# A nanobody against a Sebaldella YlxR domain-containing protein

The target was a YlxR domain-containing protein from Sebaldella. Its site combined a hydrophobic surface, formed by strands and the C-terminal helix, with a polar patch near the N-terminus.

Target: MPERMCMICKKRSEKQNLFRFSSVDGRYLYDKKQKIQSRGFYLCDNPACLNALSKHKKVKVEADELIKILNVLKKKNKDILDILKTMRGSENLVYGMEENMEAMKKGRVKLIVVPADIKKNHMIELETLCERHKVKKIVTGKREDLEKIFERNLNIVGIMNKRAIEGIMKKLEVTDEST

Starting nanobody: EVQLLESGGGLVQAGDSLRLSCAASGRTANILLMGWFRQAPGKEREFVAAINLLLDKTYYADSVKGRFTISRDNAKNTVYLQMNSLKPEDTAIYYCAALELGLRPITGRPESYDYWGQGTQVTVSS

A model of the two together, with the target as the first chain:
């Protein structure tokens, strides 16, 4: 698949990893299946890029189209946070960067949730350890969201509980009816 | 970057079995799904099978259920497609594909998959 660039942050990715907007009758519409044969542009799944697109001076996307993307991102973030909240105060989760690094090393964590506003140097360290220990990550939400749910100063959450992992995976899958 | 390398294709007779392998290399930790698509001459690429590497859940196209089995080697970033009771209709180029975990919707369509192998030919003679 050819690569495309996010219009806002200029990061290059395969086009299937991006939201596409295509021009139809002089208006940009969310092209979910990426099959509309017209001029268009791409947007990554970073919420900051969606916000910048909404304020873009030259490219106008109608609010209802932006809301479609926002709802996709918000629903997935909310679904993930709701599952984590259910597991709050249990031994099913690992809290914080240092604790997660140790848990990954020992094979106790296979999935981490990382806020989108994590510091770059922390992301680099996490990515190195995730690669070494075969740990998957979901980047979503803000650090503030995790801190409110867990009522503590917190930067990442690791997931040991299989039911929580299954719940999160189910929320990421899309049936044909929803597409 | 992830690279996928298929192997195991060939020419077989109807009713025979064949086993395909796909090895993933590079930065593979965030690959969620690995699987197989196929493309016959003049046709669109179609889904065959996939496995979720976090949960070991498997998915099959209706046309191959009961005949094909997808599996993985937990240690090697490799998936296998065991193809039994092969039919001439299974003749195609078989492509390994991989999908990274993210927030984009996950579907069984080729557009959802991020990385592709070069393909391996499977030919089933009658």
């Amino acid at each position: 698949m050819p690569e495309r660039m996010c219009m806002i942050c200029k990061k290059r990715s395969e086009k299937q990893n991006l939201f596409r907007f295509s021009s139809v009758d002089g208006r940009y519409l969310y092209d979910k299946k990426q099959k509309i044969q017209s001029r268009g542009f791409y947007l990554c799944d970073n919420p900051a890029c969606l916000n910048a697109l909404s304020k873009h001076k030259k490219v106008k996307v109608e609010a209802d189209e932006l809301i479609k993307i926002l709802n996709v991102l918000k629903k997935k973030n909310k679904d993930i946070l709701d599952i984590l909240k259910t597991m709050r105060g249990s031994e099913n989760l690992v809290y914080g960067m240092e604790e997660n690094m140790e848990a990954m090393k020992k094979g106790r964590v296979k999935l981490i949730v990382v806020p989108a506003d994590i510091k770059k140097n922390h992301m680099i360290e996490l990515e190195t350890l995730c690669e070494r220990h075969k740990v998957k990550k979901i980047v979503t939400g803000k650090r503030e969201d995790l801190e409110k749910i867990f009522e503590r100063n917190l930067n990442i959450v690791g997931i040991m509980n299989k039911r929580a992992i299954e719940g999160i995976m189910k929320k990421l899958e899309v049936t044909d009816e929803s597409t | 970057e992830v690279q996928l390398l298929e192997s195991g294709g060939g020419l077989v007779q109807a009713g025979d079995s064949l086993r395909l392998s796909c090895a993933a290399s590079g930065r593979t930790a965030n690959i969620l799904l690995m699987g197989w698509f196929r493309q016959a001459p003049g046709k669109e690429r179609e889904f065959v099978a996939a496995i979720n590497l976090l949960l070991d859940k498997t998915y099959y196209a209706d046309s191959v259920k009961g005949r094909f089995t997808i599996s993985r080697d937990n240690a090697k970033n490799t998936v296998y497609l065991q193809m039994n009771s092969l039919k001439p209709e299974d003749t195609a180029i078989y492509y390994c594909a991989a999908l990274e975990l993210g927030l984009r919707p996950i579907t069984g369509r080729p557009e959802s998959y991020d990385y592709w192998g070069q393909g391996t030919q499977v030919t089933v003679s009658s």

Every structure and outcome here came from a model's predictions, not from measurement. Numbering runs sequentially along each chain, with no antibody scheme.

At the start, the binder's CDR1 hydrogen-bonded to target E131, K136 and K137, CDR2 laid leucines against target I165 and M169, and CDR3 stretched from target N17 to V174. Each variant was made from the template, meaning the best design so far.

## The CDR loops and the C-terminal helix

A29->E with Y59->N made binding far less likely, by the model. In CDR1, A29 had rested against target E131, its backbone bonding to E131 and K136, while Y59 in CDR2 grazed target E173. No reliable pose remained. A glutamate beside E131 may have brought crowding and repulsion, but the swaps were not separated.

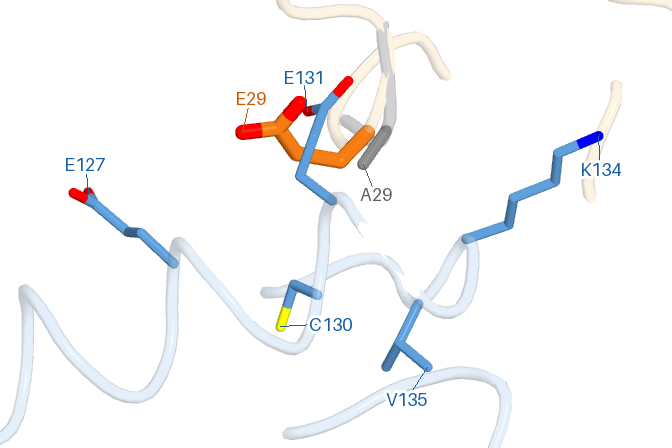
A29->E laid onto the earlier pose near target E131 and K134, with the old side chain gray, the new one orange and target residues blue. In every panel, a dashed line is a polar contact in that particular model; the discussion ignores those that don't recur across predictions.

L55->I with Y113->H left the predicted chance of binding about the same. The CDR2 isoleucine kept target E166 and M169 but lost I165, and the CDR3 histidine traded a backbone bond to target Q16 for glancing contacts. Binder L101 gained packing on target K136, while I106 lost its backbone bond to target V174. Neither swap was kept.

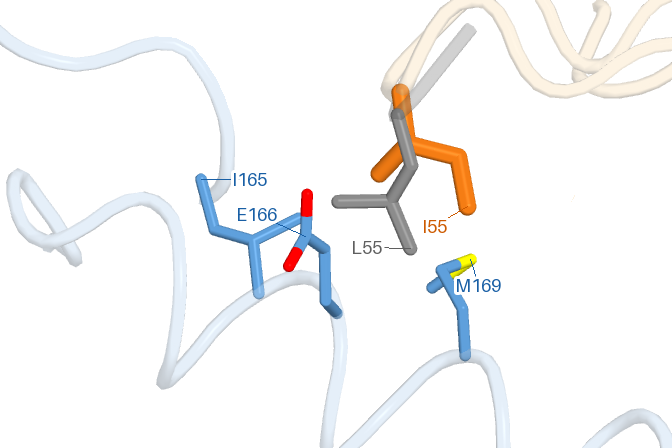
L55->I beside target I165, E166 and M169.

With E111->D in CDR3, the model found binding about as likely as before, and the template stayed. The glutamate had brushed target Q16, whereas the shorter aspartate formed a salt bridge with target K35. Binder L103 lost its backbone bond to target K76, perhaps offsetting that gain.

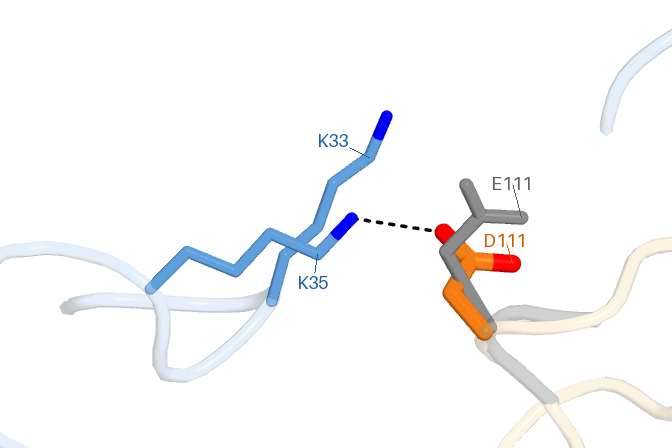
E111->D near target K33 and K35, with the old binder laid onto the new pose.

The N52->Y variant was far less likely to bind, by the model. This CDR2 asparagine had only skimmed target M169, and the variant could not be placed with confidence. A bulky ring probably lacked room against the helix.

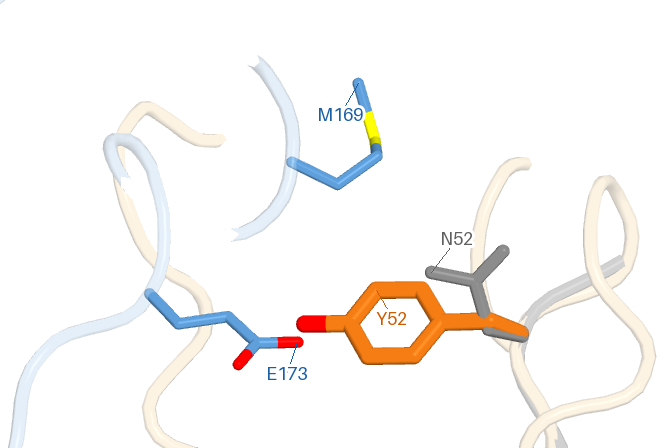
N52->Y laid onto the earlier pose beside target M169 and E173.

T107->L, in CDR3, sharply lowered the modelled likelihood of binding. The threonine had no stable target contact and the variant had no dependable pose, so contacts did not explain the loss. Threonine may have supported the loop's shape.

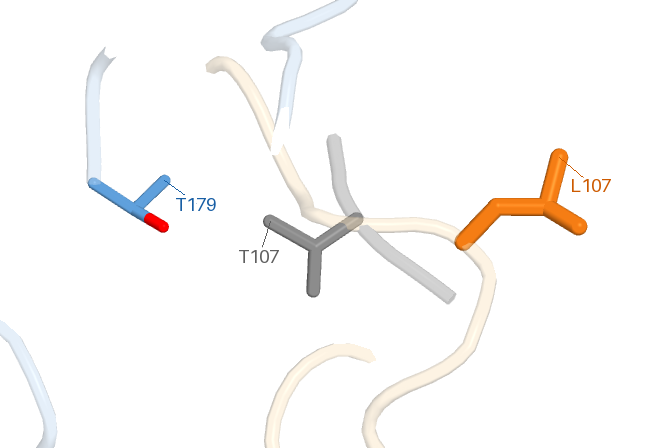
T107->L laid onto the earlier pose near target T179.

R109->A made no real difference to the predicted chance of binding and was not kept. The CDR3 arginine had just reached target T179, and alanine made no lasting contact. Binder P105 also came off target V174, suggesting that neither contact mattered much.

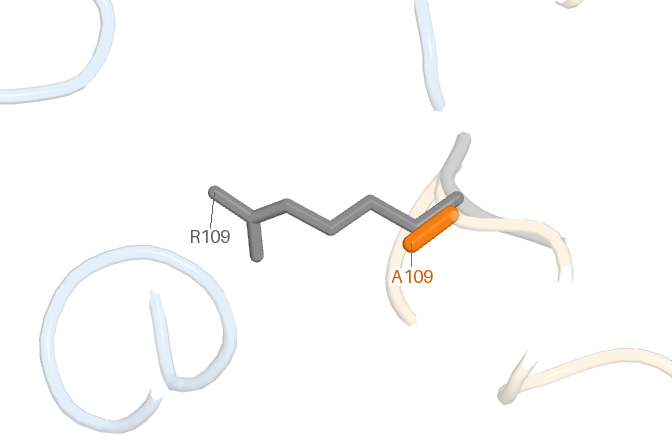
R109->A, with the old binder laid onto the new pose and no target residue close enough to draw.

Pairing I31->L with L32->R in CDR1 left the nanobody much less likely to bind in the model. The I31 backbone had bonded to target K136, and L32 had covered target M169. No credible pose emerged. A charge against methionine was a plausible cause, though the swap at 31 could also have disturbed the loop.

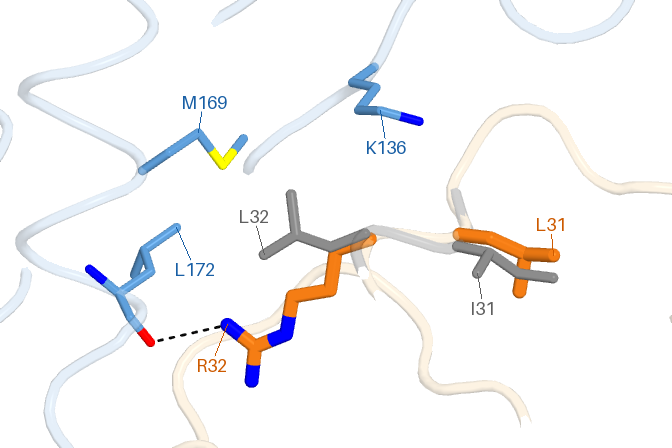
I31->L and L32->R with target K136, M169 and L172.

N52->Q with G108->L made binding more likely, by the model, and both entered the template. Glutamine still skimmed target M169 and now brushed E173, so a slender polar extension apparently fitted where tyrosine had not. CDR3 position 108 had no persistent target contact before or after. Neither swap could be credited alone.

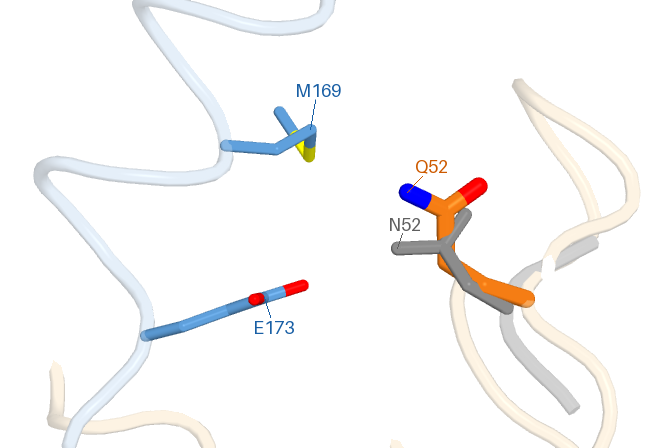
N52->Q beside target M169 and E173.

## CDR3 and the hydrophobic surface

After P105->T, binding was about as likely in the model, and proline stayed. Threonine preserved the packing on target V174 and added a hydrogen bond to target K76, but binder L103 lost its packing on target L73, possibly an even trade.

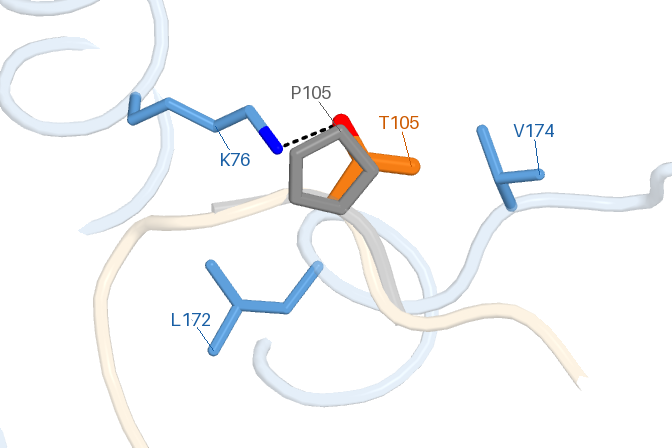
P105->T among target K76, L172 and V174.

E100->F raised the predicted likelihood of binding and was carried forward. Neither side chain held a steady target contact, so the interface offered no direct explanation. Removing a charge or adding a ring may have settled CDR3.

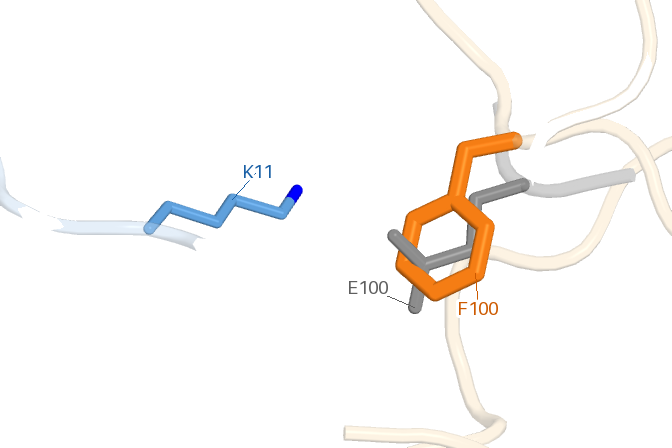
E100->F with target K11.

The variant carrying T28->K and L54->F was far less likely to bind, by the model, and had no trustworthy pose. The T28 backbone had bonded to target E131, while L54 had nestled among target K110, L111, K136, I165 and M169. Phenylalanine may have overfilled that pocket, although the lysine could have contributed.

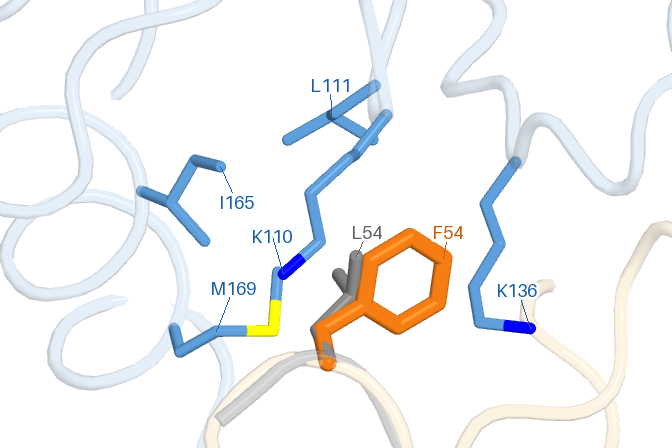
L54->F laid onto the earlier pose among target K110, L111, K136, I165 and M169.

E111->D, tried on the newer template, left the modelled chance of binding essentially unchanged and was not adopted. Its packing shifted from target Q16 to K33, as though either acid could find a partner on this polar edge.

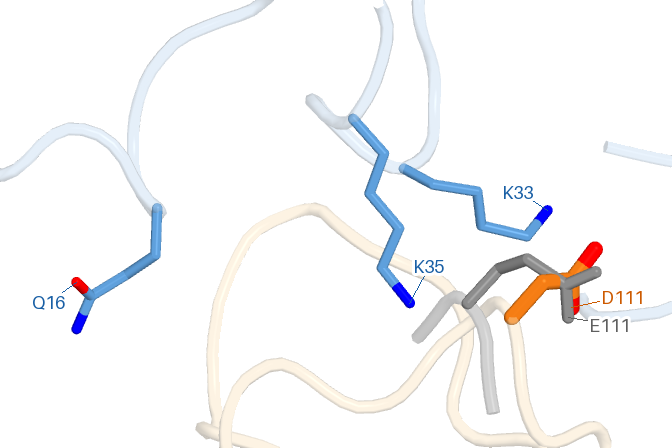
E111->D near target Q16, K33 and K35.

T28->I together with L101->V made binding less likely in the model. Residue 28 kept its backbone bond to target E131, valine still lay against target I138, and framework N74 gained a backbone bond to target K134. These contacts did not explain the decline, though valine may have filled the space less well.

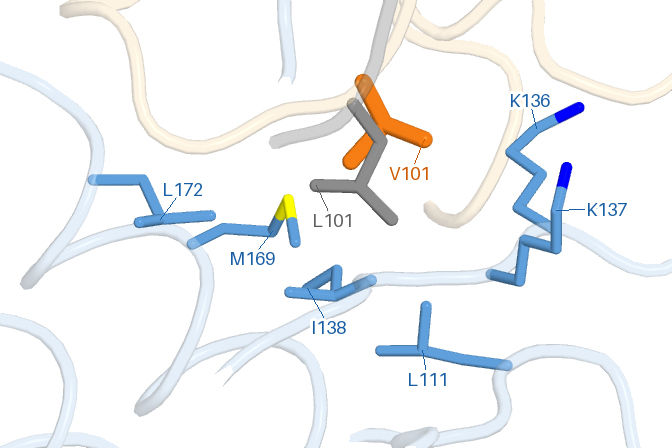
L101->V with target K136, I138, M169 and L172.

## The polar patch and neighboring hydrophobic contacts

With Q52->N and R104->Q, the predicted chance of binding fell steeply, and no pose was convincing. Q52 had by now settled against target M169. R104 had hydrogen-bonded to the backbone of target Q16, N17 and L18 and lain against D45. Shorter, neutral glutamine probably could not reproduce that network, but the reversion at 52 confounded the comparison.

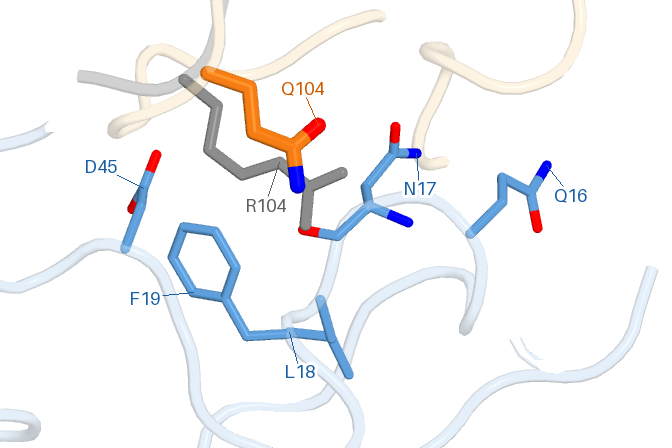
R104->Q laid onto the earlier pose near target Q16, N17, L18 and D45.

L53->D, G102->P and L103->P together made binding far less likely, by the model. L53 had grazed target K136, and G102 target D45 and L172. L103 had packed against target L73 and T140, its backbone bonding to D45. The variant could not be reliably placed. Consecutive prolines, which restrict the backbone and lack amide hydrogens, may have distorted CDR3, or the new CDR2 charge may have interfered.

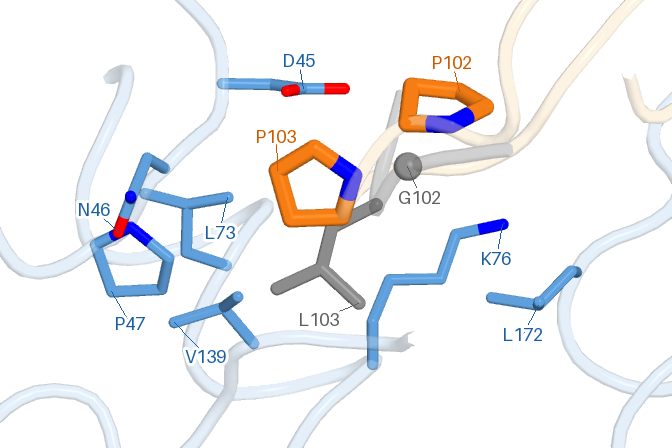
G102->P and L103->P laid onto the earlier pose near target D45, L73, K76 and L172.

L99->R, E111->D and D114->N gave a variant that the model found more likely to bind, and it became the template. N114 lost a hydrogen bond to target S13 but kept one to N17 and now packed against it, while binder Y115 gained packing on target E14. D111 let go of target Q16, and position 99 still had no stable contact. Since E111->D alone had been neutral, the other swaps or the combination probably mattered.

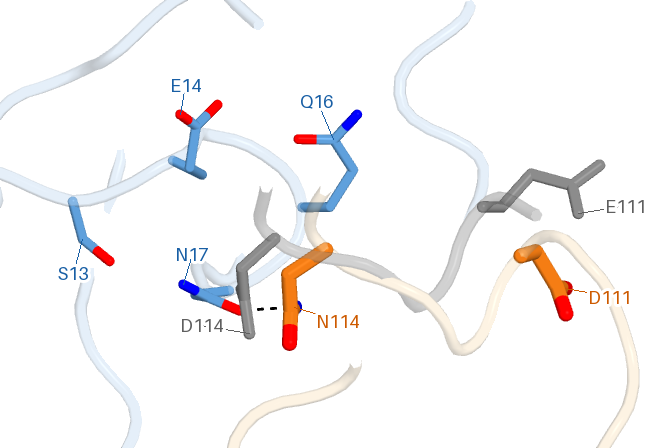
D114->N and E111->D with target S13, E14, Q16 and N17.

Combining T28->Q, L53->F and L103->I greatly reduced the modelled likelihood of binding. T28 had bonded through its backbone to target E131, L53 had brushed target K136, and L103 had fitted against target L73, K76 and T140. With no secure pose, the cause stayed open; isoleucine's branching near the backbone was one candidate.

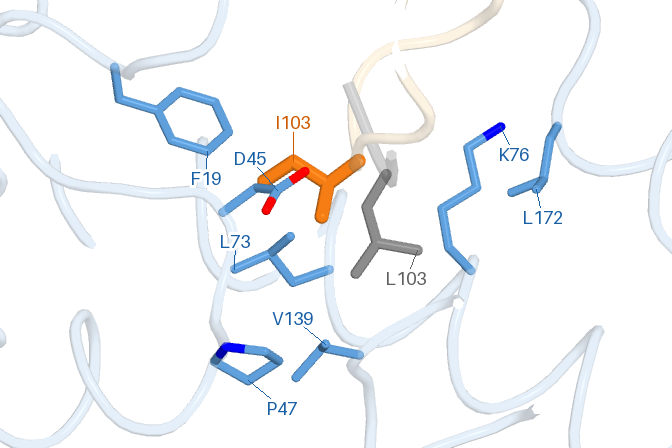
L103->I laid onto the earlier pose near target D45, L73 and K76.

L32->F left the nanobody far less likely to bind, by the model. The ring kept target M169 and reached E173, but binder I106 lost its own packing on E173. Binder R109 gained a salt bridge to target E177. The extra bulk in CDR1 may have dislodged part of CDR3.

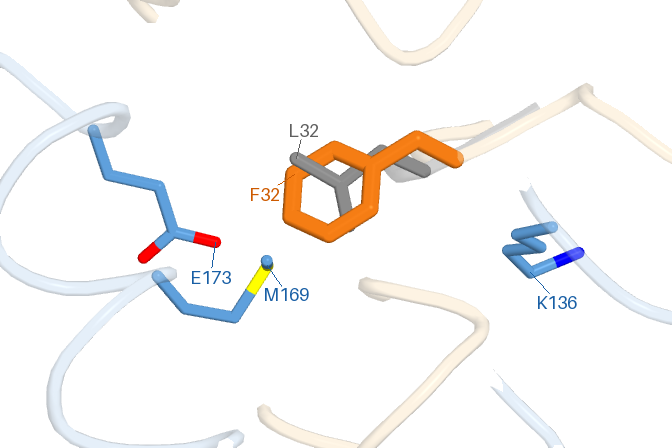
L32->F beside target K136, M169 and E173.

## The whole interface

The best design carried N52->Q, L99->R, E100->F, G108->L, E111->D and D114->N. By the model, it was far more likely to bind than the start, and its interface was predicted with confidence.

Final nanobody: EVQLLESGGGLVQAGDSLRLSCAASGRTANILLMGWFRQAPGKEREFVAAIQLLLDKTYYADSVKGRFTISRDNAKNTVYLQMNSLKPEDTAIYYCAARFLGLRPITLRPDSYNYWGQGTQVTVSS

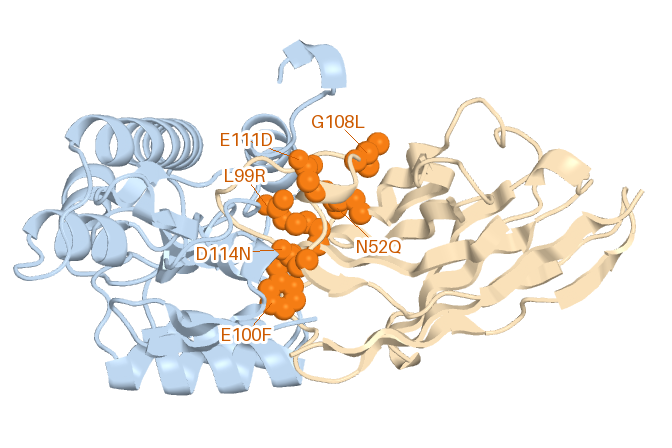
The final complex, with the target pale blue, the binder pale orange and side chains that differ from the start as orange spheres.

The predictions favored aliphatic side chains at the center: binder L32 on target M169, L54 between target L111 and I165, L101 on target I138, and L103 against target L73 and T140. Binder position 55 accepted leucine or isoleucine, and I106, never varied, lay along target L172 to V174. Around these sat CDR1 backbone bonds to target E131 and K136, a slender amide at binder 52, and binder R104 and N114 facing target Q16 and N17.

They disfavored aromatic rings at binder 32 and 52 and leucine at 107. Combined swaps argued, less firmly, against charges at 29 and 32, a ring at 54, prolines at 102 and 103, and shortening L101 or R104. The predicted gains came with the central leucines intact, from swaps at the polar rim and at CDR3 positions with little target contact.